Review of nanobody designs against cyclin-dependent kinases regulatory subunit 2

Target, cyclin-dependent kinases regulatory subunit 2: MSYKNIYYSDKYTDEHFEYRHVMLPKELAKQVPKTHLMSEEEWRRLGVQQSLGWVHYMIHEPEPHILLFRRPLPKDQQK

Starting binder, a 121-residue nanobody: QWQLVESGGGLVQAGGSLRLSCTASGFIFSDFHMGWYRQTAGNEREWVALIFLSGSGIYADSVKGRFTISRDNAKNTVYLQMNSLKPEDTAVYYCTAEDPYNDDYEGRTYWGQGTPVTVSS

Structure prediction before any mutation:
């Protein structure tokens, strides 16, 4: 599977988290589980490549090929 | 030259509603993800909502269920419908635009000048 067809958004932040959405090509999107949020092992197996700590925190039902990730802000940036 | 112009801010009582608008020019509006941030005095800007090219949106936890982002590509306008407003929603609200396939320099996010919203208790 080619990871070159995966789009990684810029990060956006609120008081507690930084966020990113990842858009999968149609072929990979078919492999996204519909019954649970993916573990790190699961989304890495799909070809998503990003640093540690990202959590698949919500299923975007209108467009399931858009994976929604967040992770806590570093301790010295937390409010 | 590109421009983002917010409007619709003002003073409202808690529990009330406001609708913010942001009209864009100088770029192909339908090619951009649009968004809203807000900033309270003495704090960094925080993300509020983002709308994808398809018209579907995502929201920060603090506004989910109360705020709705929408877009009208024919009018080059993004909206933020704010219902059930709380005093903690008091902030300057900024419109943003971002190219979804821009993975180079950070200077590719466009920002409006902001529209103030005050929610009185």
């Amino acid at each position: 599977m080619s990871y070159k067809n995966i789009y990684y958004s810029d990060k956006y932040t609120d008081e507690h988290f930084e966020y990113r959405h990842v858009m999968l090509p149609k072929e990979l999107a078919k492999q996204v589980p519909k019954t649970h949020l993916m573990s790190e092992e699961e989304w890495r197996r799909l070809g998503v490549q990003q640093s540690l700590g990202w959590v698949h925190y919500m299923i975007h039902e209108p467009e399931p090929h858009i994976l929604l990730f967040r992770r806590p802000l570093p301790k010295d940036q937390q409010k | 030259q590109w421009q983002l112009v917010e409007s619709g801010g003002g003073l409202v009582q808690a529990g009330g509603s406001l609708r913010l608008s942001c009209t864009a020019s100088g770029f192909i509006f339908s090619d951009f993800h649009m968004g809203w941030y807000r900033q309270t005095a003495g704090n960094e800007r925080e993300w509020v909502a983002l709308i994808f090219l398809s018209g579907s949106g995502i929201y920060a936890d603090s506004v989910k269920g109360r705020f709705t982002i929408s877009r009208d590509n024919a009018k080059n306008t993004v909206y933020l419908q704010m219902n059930s407003l709380k005093p903690e929603d008091t902030a300057v609200y900024y419109c943003t635009a971002e190219d979804p396939y821009n993975d180079d320099y950070e200077g590719r996010t466009y920002w409006g000048q902001g529209t103030p919203v005050t929610v009185s208790s």

The site lay across the target's strands, which presented Tyr19, His21, Met23, Ile66 and Leu68. Target loops bordered it, one including Asn5 to Asp10 and Tyr12, another Met58, His60, Pro62 and Glu63. The starting binder engaged it mainly through its framework and the binding loops CDR2 and CDR3. Numbering is sequential along each chain and follows no antibody scheme. All structures and effects on binding were computed, and none was tested experimentally.

1. Phe52→Tyr + Tyr101→Leu changed two aromatic residues of the starting binder. Phe52, in CDR2, had rested against target His21, His60 and Ile66, while Tyr101, in CDR3, had grazed target Tyr7. For this variant, the predicted strength of binding shrank. No reliable pose emerged. A hydroxyl may have been unwelcome in the partly nonpolar patch around position 52, but neither mutation was tried alone.

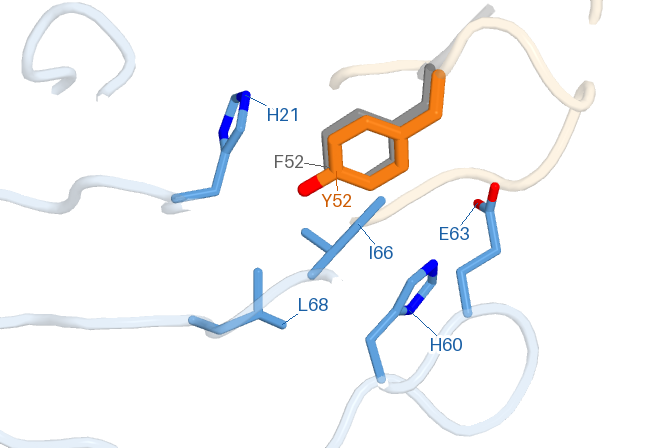
Phe52→Tyr near target His21, His60 and Ile66, with the old side chain gray, the new one orange and target residues blue. Dashes in these pictures mark polar contacts in a single prediction; the text goes by what most predictions agree on, which may be fewer bonds.

2. Ser54→His + Glu98→Lys replaced a CDR2 serine hydrogen-bonded to target Glu63 and a CDR3 glutamate lying against the like-charged target Asp10. The pair was predicted to leave the binder about as able to bind as before, and was not kept. In a different pose, His54 met target Asn5, while Lys98 formed a salt bridge with target Asp10 and touched Tyr7 and Ser9. Better charge pairing may have offset the lost hydrogen bond.

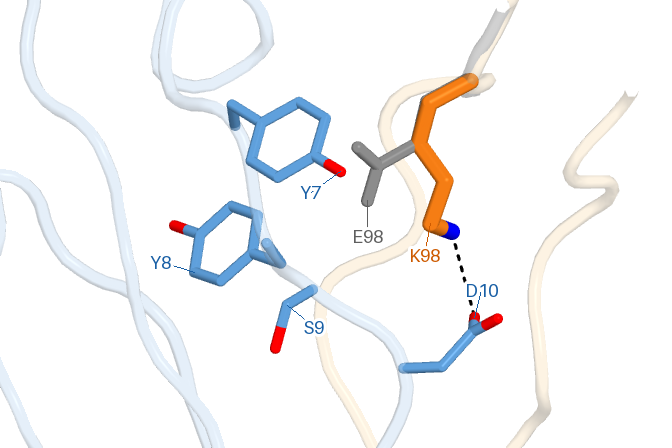
Glu98→Lys near target Tyr7, Ser9 and Asp10, with the old binder laid onto the new pose.

3. His33→Phe + Leu53→Thr altered a CDR1 histidine that had only brushed target His21 and a CDR2 leucine with no lasting contact. In the model, these mutations rendered the binder far stickier toward the target, and this design became the running best. Phe33 packed against target His21 and Ile66, while Thr53 just reached Glu63. Binder Tyr37 gained contact with target Tyr12 and binder Ser54 added a backbone hydrogen bond to target Glu63, although binder Ser56 lost its two hydrogen bonds. A nonpolar ring covering the strands was a plausible cause, but the two mutations were never separated.

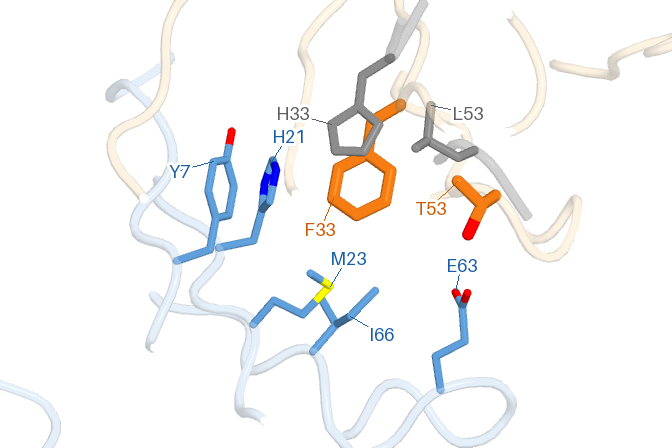
His33→Phe + Leu53→Thr near target His21, Glu63 and Ile66.

4. Arg108→Asn shortened a CDR3 side chain that by then only skimmed target Tyr7 and Asp10. With it in place, the modeled binder appeared to fall far short of the running best. Asn108 packed against target Tyr7 and hydrogen-bonded to it, but the binder lost contacts with target Asn5, Asp14 and Met58. The arginine's charge may have mattered near the acidic Asp10 even without close packing.

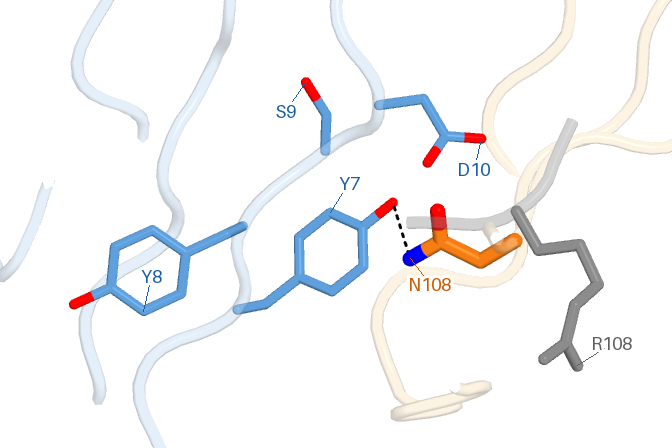
Arg108→Asn near target Tyr7, Tyr8, Ser9 and Asp10.

5. Ser54→Asn + Asn102→Leu replaced the serine that held target Glu63 through both backbone and side chain, along with a CDR3 residue in slight contact with target Tyr7. Together they were predicted to disfavor binding strongly. Asn54 still touched Glu63 but made neither hydrogen bond, Leu102 found no steady partner, and binder Tyr105 lost its backbone bond to target Tyr8. The missing bonds probably contributed, though neither mutation could be singled out.

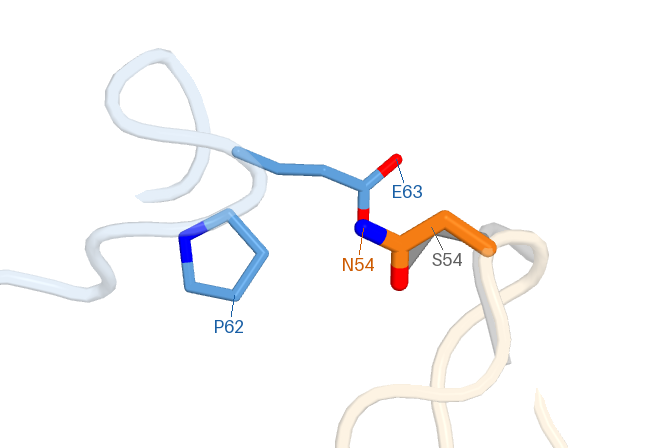
Ser54→Asn near target Pro62 and Glu63.

6. Ile58→Ala trimmed a CDR2 side chain that had leaned on target Met58 and Leu68. The computed strength of binding dropped sharply. The binder could not be placed with confidence, but a methyl group was probably too short to reach those two hydrophobic residues.

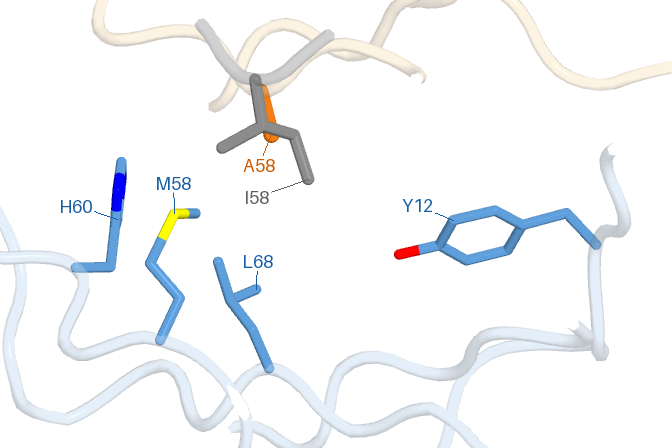
Binder Ile58→Ala near target Tyr12, Met58 and Leu68.

7. Phe52→Arg exchanged the ring lying among target His21, His60, Ile66 and Leu68 for a flexible, charged chain. This was expected to leave the binder much less able to bind. The model gave no dependable pose. Burying a charge beside isoleucine and leucine would likely cost hydration without replacing the ring's packing.

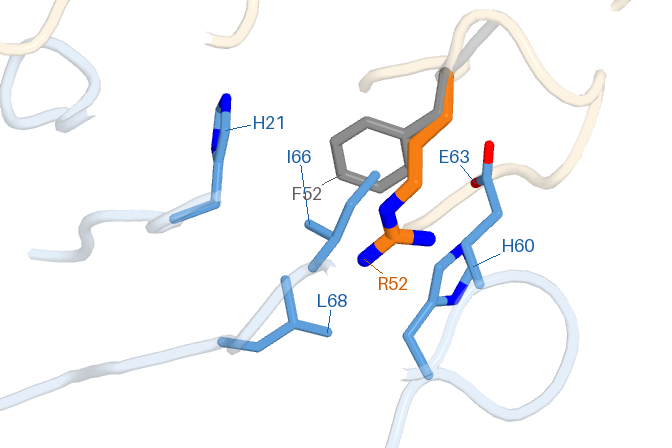
Phe52→Arg near target His21, His60, Ile66 and Leu68, with the variant laid onto the earlier design's pose.

8. Thr109→Lys changed a CDR3 residue that had hydrogen-bonded to target Asp10 through its backbone and side chain. The mutation made the binder far less sticky in the prediction, with no trustworthy pose. Although lysine complements aspartate in charge, this spot seemed to need the short reach of threonine's hydroxyl.

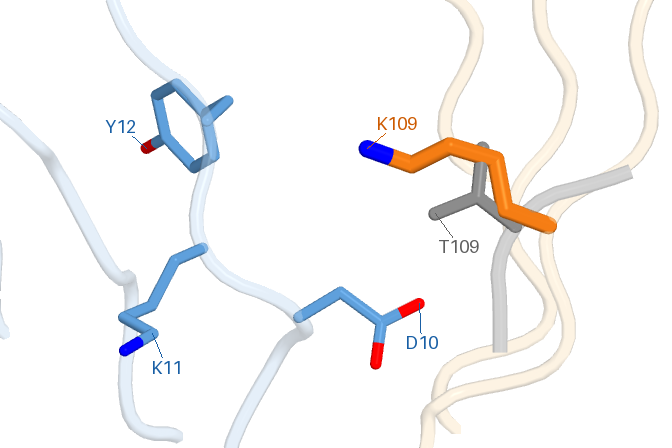
Thr109→Lys near target Asp10, Lys11 and Tyr12.

9. Leu50→Phe + Tyr105→His involved both CDR2 and CDR3. Leu50 had rested on target Tyr12, while Tyr105 had packed against target Asn5 and Ile6, hydrogen-bonded to Asn5 and paired backbones with Tyr8. With both mutations, the modeled binder appeared roughly to match the running best, which was retained. Phe50 touched target His21 as well as Tyr12, and His105 kept all of the tyrosine's contacts except Ile6. Either both changes were tolerated or their effects canceled.

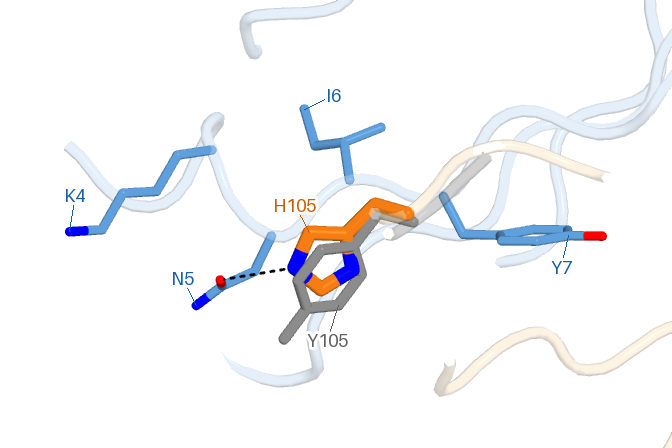
Tyr105→His near target Lys4, Asn5, Ile6 and Tyr7.

10. Gly107→His added a side chain where the CDR3 backbone had hydrogen-bonded to the backbone of target Tyr8. The mutation disfavored binding in the model. His107 made no lasting contact, and binder Tyr105 and Thr109 lost their backbone bonds to target Tyr8 and Asp10, respectively. Glycine's small size or flexibility probably let the two chains lie close together.

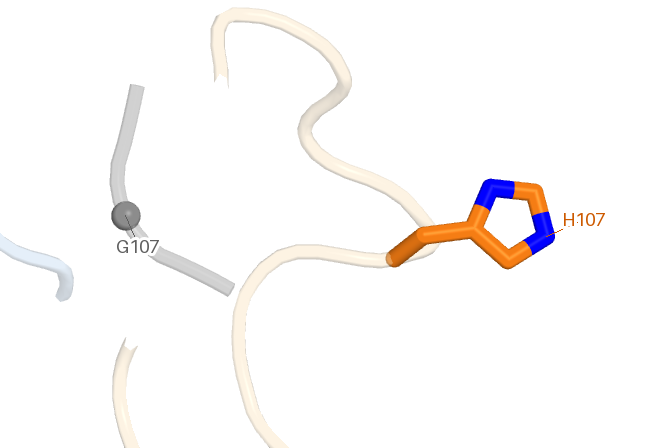
Gly107→His, with the old binder laid onto the new pose and no target residue near enough to draw.

11. Pro100→Ile replaced a CDR3 proline seated against target Tyr7 and Met23. For this variant, predicted binding weakened. Ile100 kept both contacts, but the binder lost backbone bonds from Ser54 to target Glu63 and from Tyr105 to target Tyr8, and binder Tyr101 left target Met23. Proline's rigidity may therefore have helped position the loop.

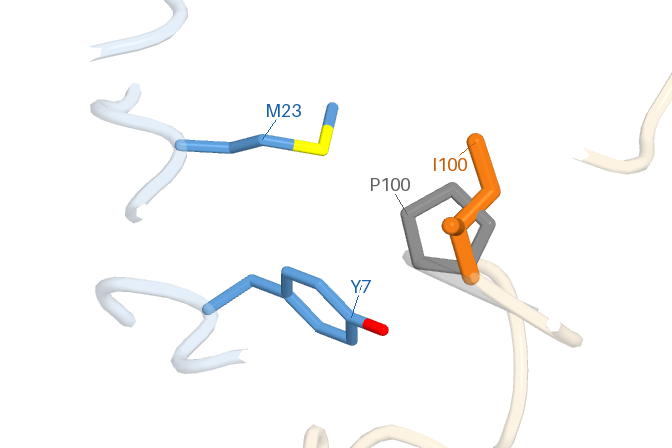
Pro100→Ile near target Tyr7 and Met23.

12. Phe52→Ile put a branched aliphatic side chain in place of the ring contacting target His21, His60, Ile66 and Leu68. The binder was predicted to be far less able to bind, and no convincing pose was found. Hydrophobicity alone seemed insufficient, perhaps because isoleucine lacks the reach and flat face that suit the two histidines.

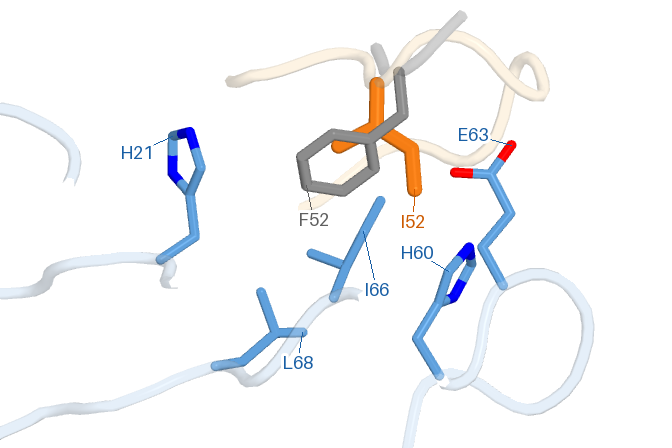
Phe52→Ile near target His21, His60, Ile66 and Leu68.

13. Tyr105→Asn shrank the CDR3 residue that had touched target Asn5 and Ile6 and hydrogen-bonded to Asn5 and the Tyr8 backbone. In the model it rendered the binder stickier, and this design became the running best. Asn105 kept the packing and the backbone bond but not the bond to Asn5, while binder Ser56 regained its bonds to target His60 and Glu63. A compact polar residue may have fitted this loop more easily. The contacts did not fully explain the gain, since the same Ser56 bonds had returned in designs 4 and 9.

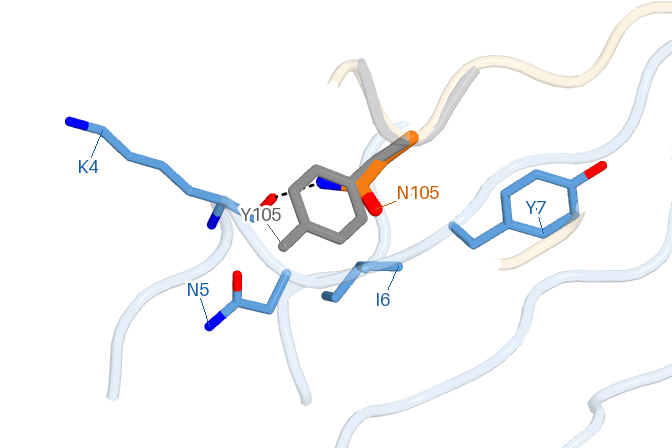
Tyr105→Asn near target Lys4, Asn5, Ile6 and Tyr7.

14. Gly57→Ala + Pro100→Glu changed a CDR2 glycine at the edge of target His60 and the proline on target Tyr7 and Met23. With these in place, the modeled binder appeared to underperform the running best by a wide margin. Ala57 remained peripheral and Glu100 hardly reached the proline's partners. Binder Glu98 lost a hydrogen bond to target His21, and binder Ser54 loosened its hold on target Glu63. A carboxylate probably suited the tyrosine and methionine poorly, although the alanine may also have contributed.

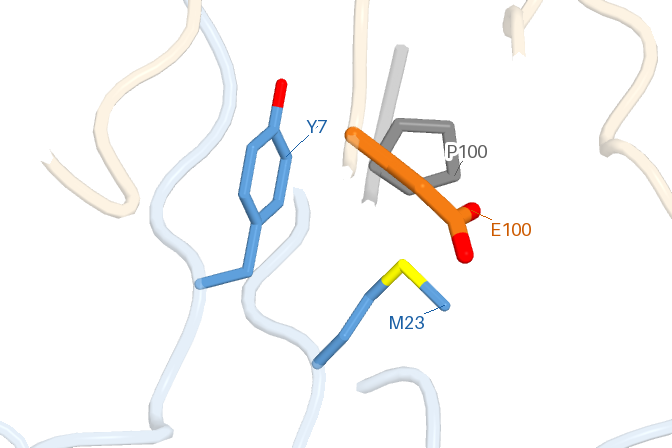
Pro100→Glu near target Tyr7 and Met23.

15. Ser56→Trp + Asp99→Trp introduced two large rings. Ser56, in CDR2, had hydrogen-bonded to target His60 and Glu63 and touched Pro62, while Asp99, in CDR3, had grazed target Tyr7. The pair was computed to disfavor binding. Trp56 spread over target Met58, His60, Ile66 and Leu68 without the serine's bonds, and Trp99 stayed marginal. Binder Leu50 and Phe52 lost contact with target Tyr12 and His60, respectively, suggesting that the added bulk displaced existing packing.

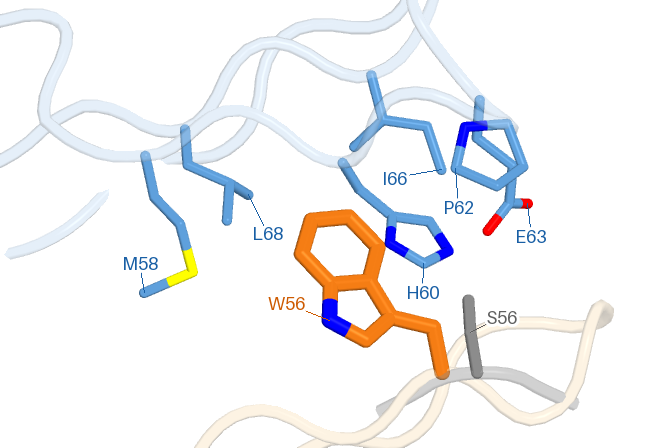
Ser56→Trp near target Met58, His60, Glu63, Ile66 and Leu68.

16. Thr53→Asn + Asn105→Phe altered the threonine lightly touching target Glu63 and the asparagine lying along target Asn5, Ile6 and Tyr8. The expected strength of binding fell steeply. Asn53 still only brushed Glu63, whereas Phe105 lost both the packing and the backbone bond. Tyrosine, histidine and asparagine had all held that position against the target, so a polar group may have been needed, though the mutation at 53 could not be excluded as a cause.

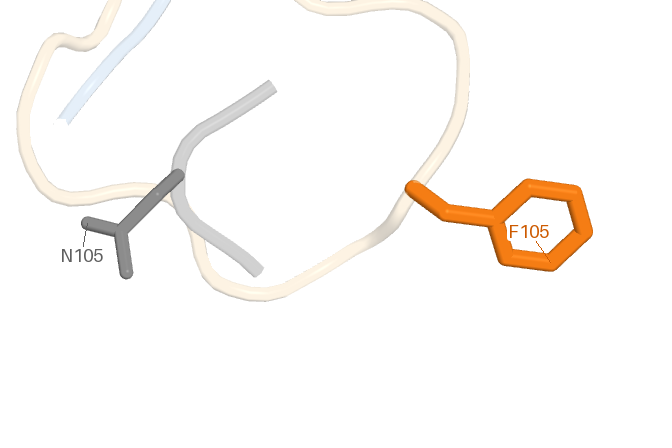
Asn105→Phe, with the old binder laid onto the new pose and no target residue near enough to draw.

17. Phe52→Arg was applied to the design carrying Asn105, where the ring met target His21, His60 and Ile66. It was predicted to leave the binder much less able to bind. As in design 7, the pose was unresolved, consistent with a patch that favored an uncharged ring in both backgrounds.

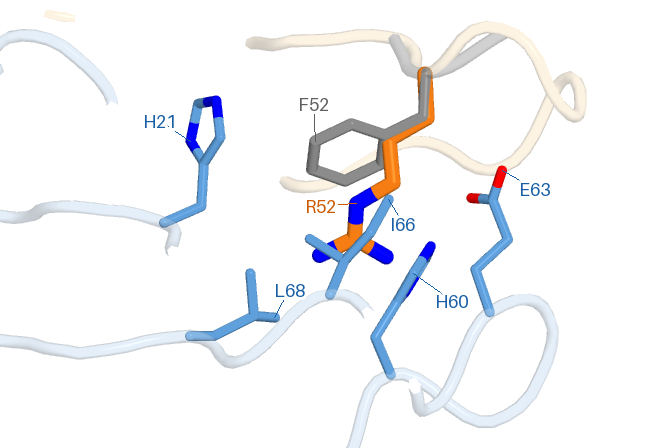
Phe52→Arg near target His21, His60 and Ile66, with the variant laid onto the earlier design's pose.

18. Asp99→Glu + Gly107→Tyr lengthened an acid in faint contact with target Tyr7 and replaced the glycine paired with the backbone of target Tyr8. The mutations rendered the modeled binder far less sticky. There was no reliable pose to inspect, but design 10 pointed to the loss of glycine as the likelier cause.

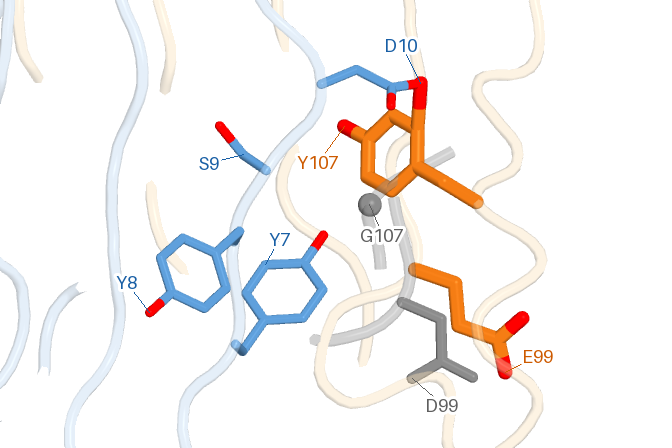
Asp99→Glu + Gly107→Tyr near target Tyr7, Tyr8, Ser9 and Asp10.

The best overall was design 13, carrying His33→Phe + Leu53→Thr + Tyr105→Asn. It was predicted to bind far better than the start, and its interface was modeled with moderate confidence.

Final sequence: QWQLVESGGGLVQAGGSLRLSCTASGFIFSDFFMGWYRQTAGNEREWVALIFTSGSGIYADSVKGRFTISRDNAKNTVYLQMNSLKPEDTAVYYCTAEDPYNDDNEGRTYWGQGTPVTVSS

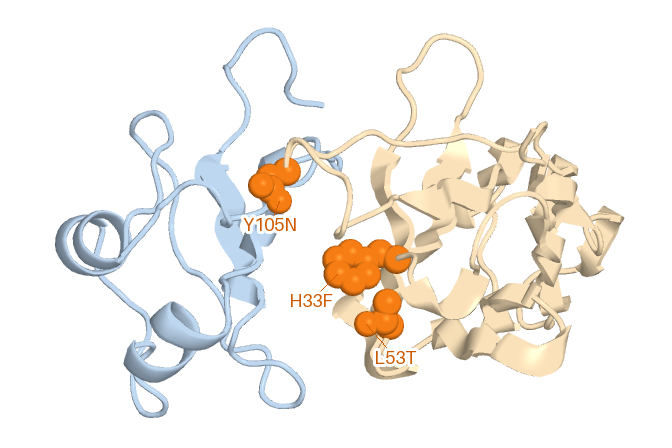
The whole final complex, with the target pale blue, the binder pale orange and the side chains that differ from the start as orange spheres.

The predictions favored a binder with a hydrophobic center: Phe33 and Phe52 over target His21 and Ile66, Ile58 against target Met58 and Leu68, and Pro100 against target Tyr7 and Met23. Phe33 was introduced only together with Thr53. Binder Tyr37, Trp47 and Leu50 covered target Tyr12, although the first two were never varied.

Around that center, the models favored small or polar binder residues: Ser54 and Ser56 at target Glu63, Asn105 and Gly107 along the backbone of target Tyr8, and Thr109 at target Asp10, with Arg108 retained beside it. They argued against replacing the ring at binder position 52, shortening 58, giving up proline at 100 or adding bulk at 107. Extra packing or a complementary charge brought no predicted gain in the designs that gave up hydrogen bonds to target Glu63 to obtain it.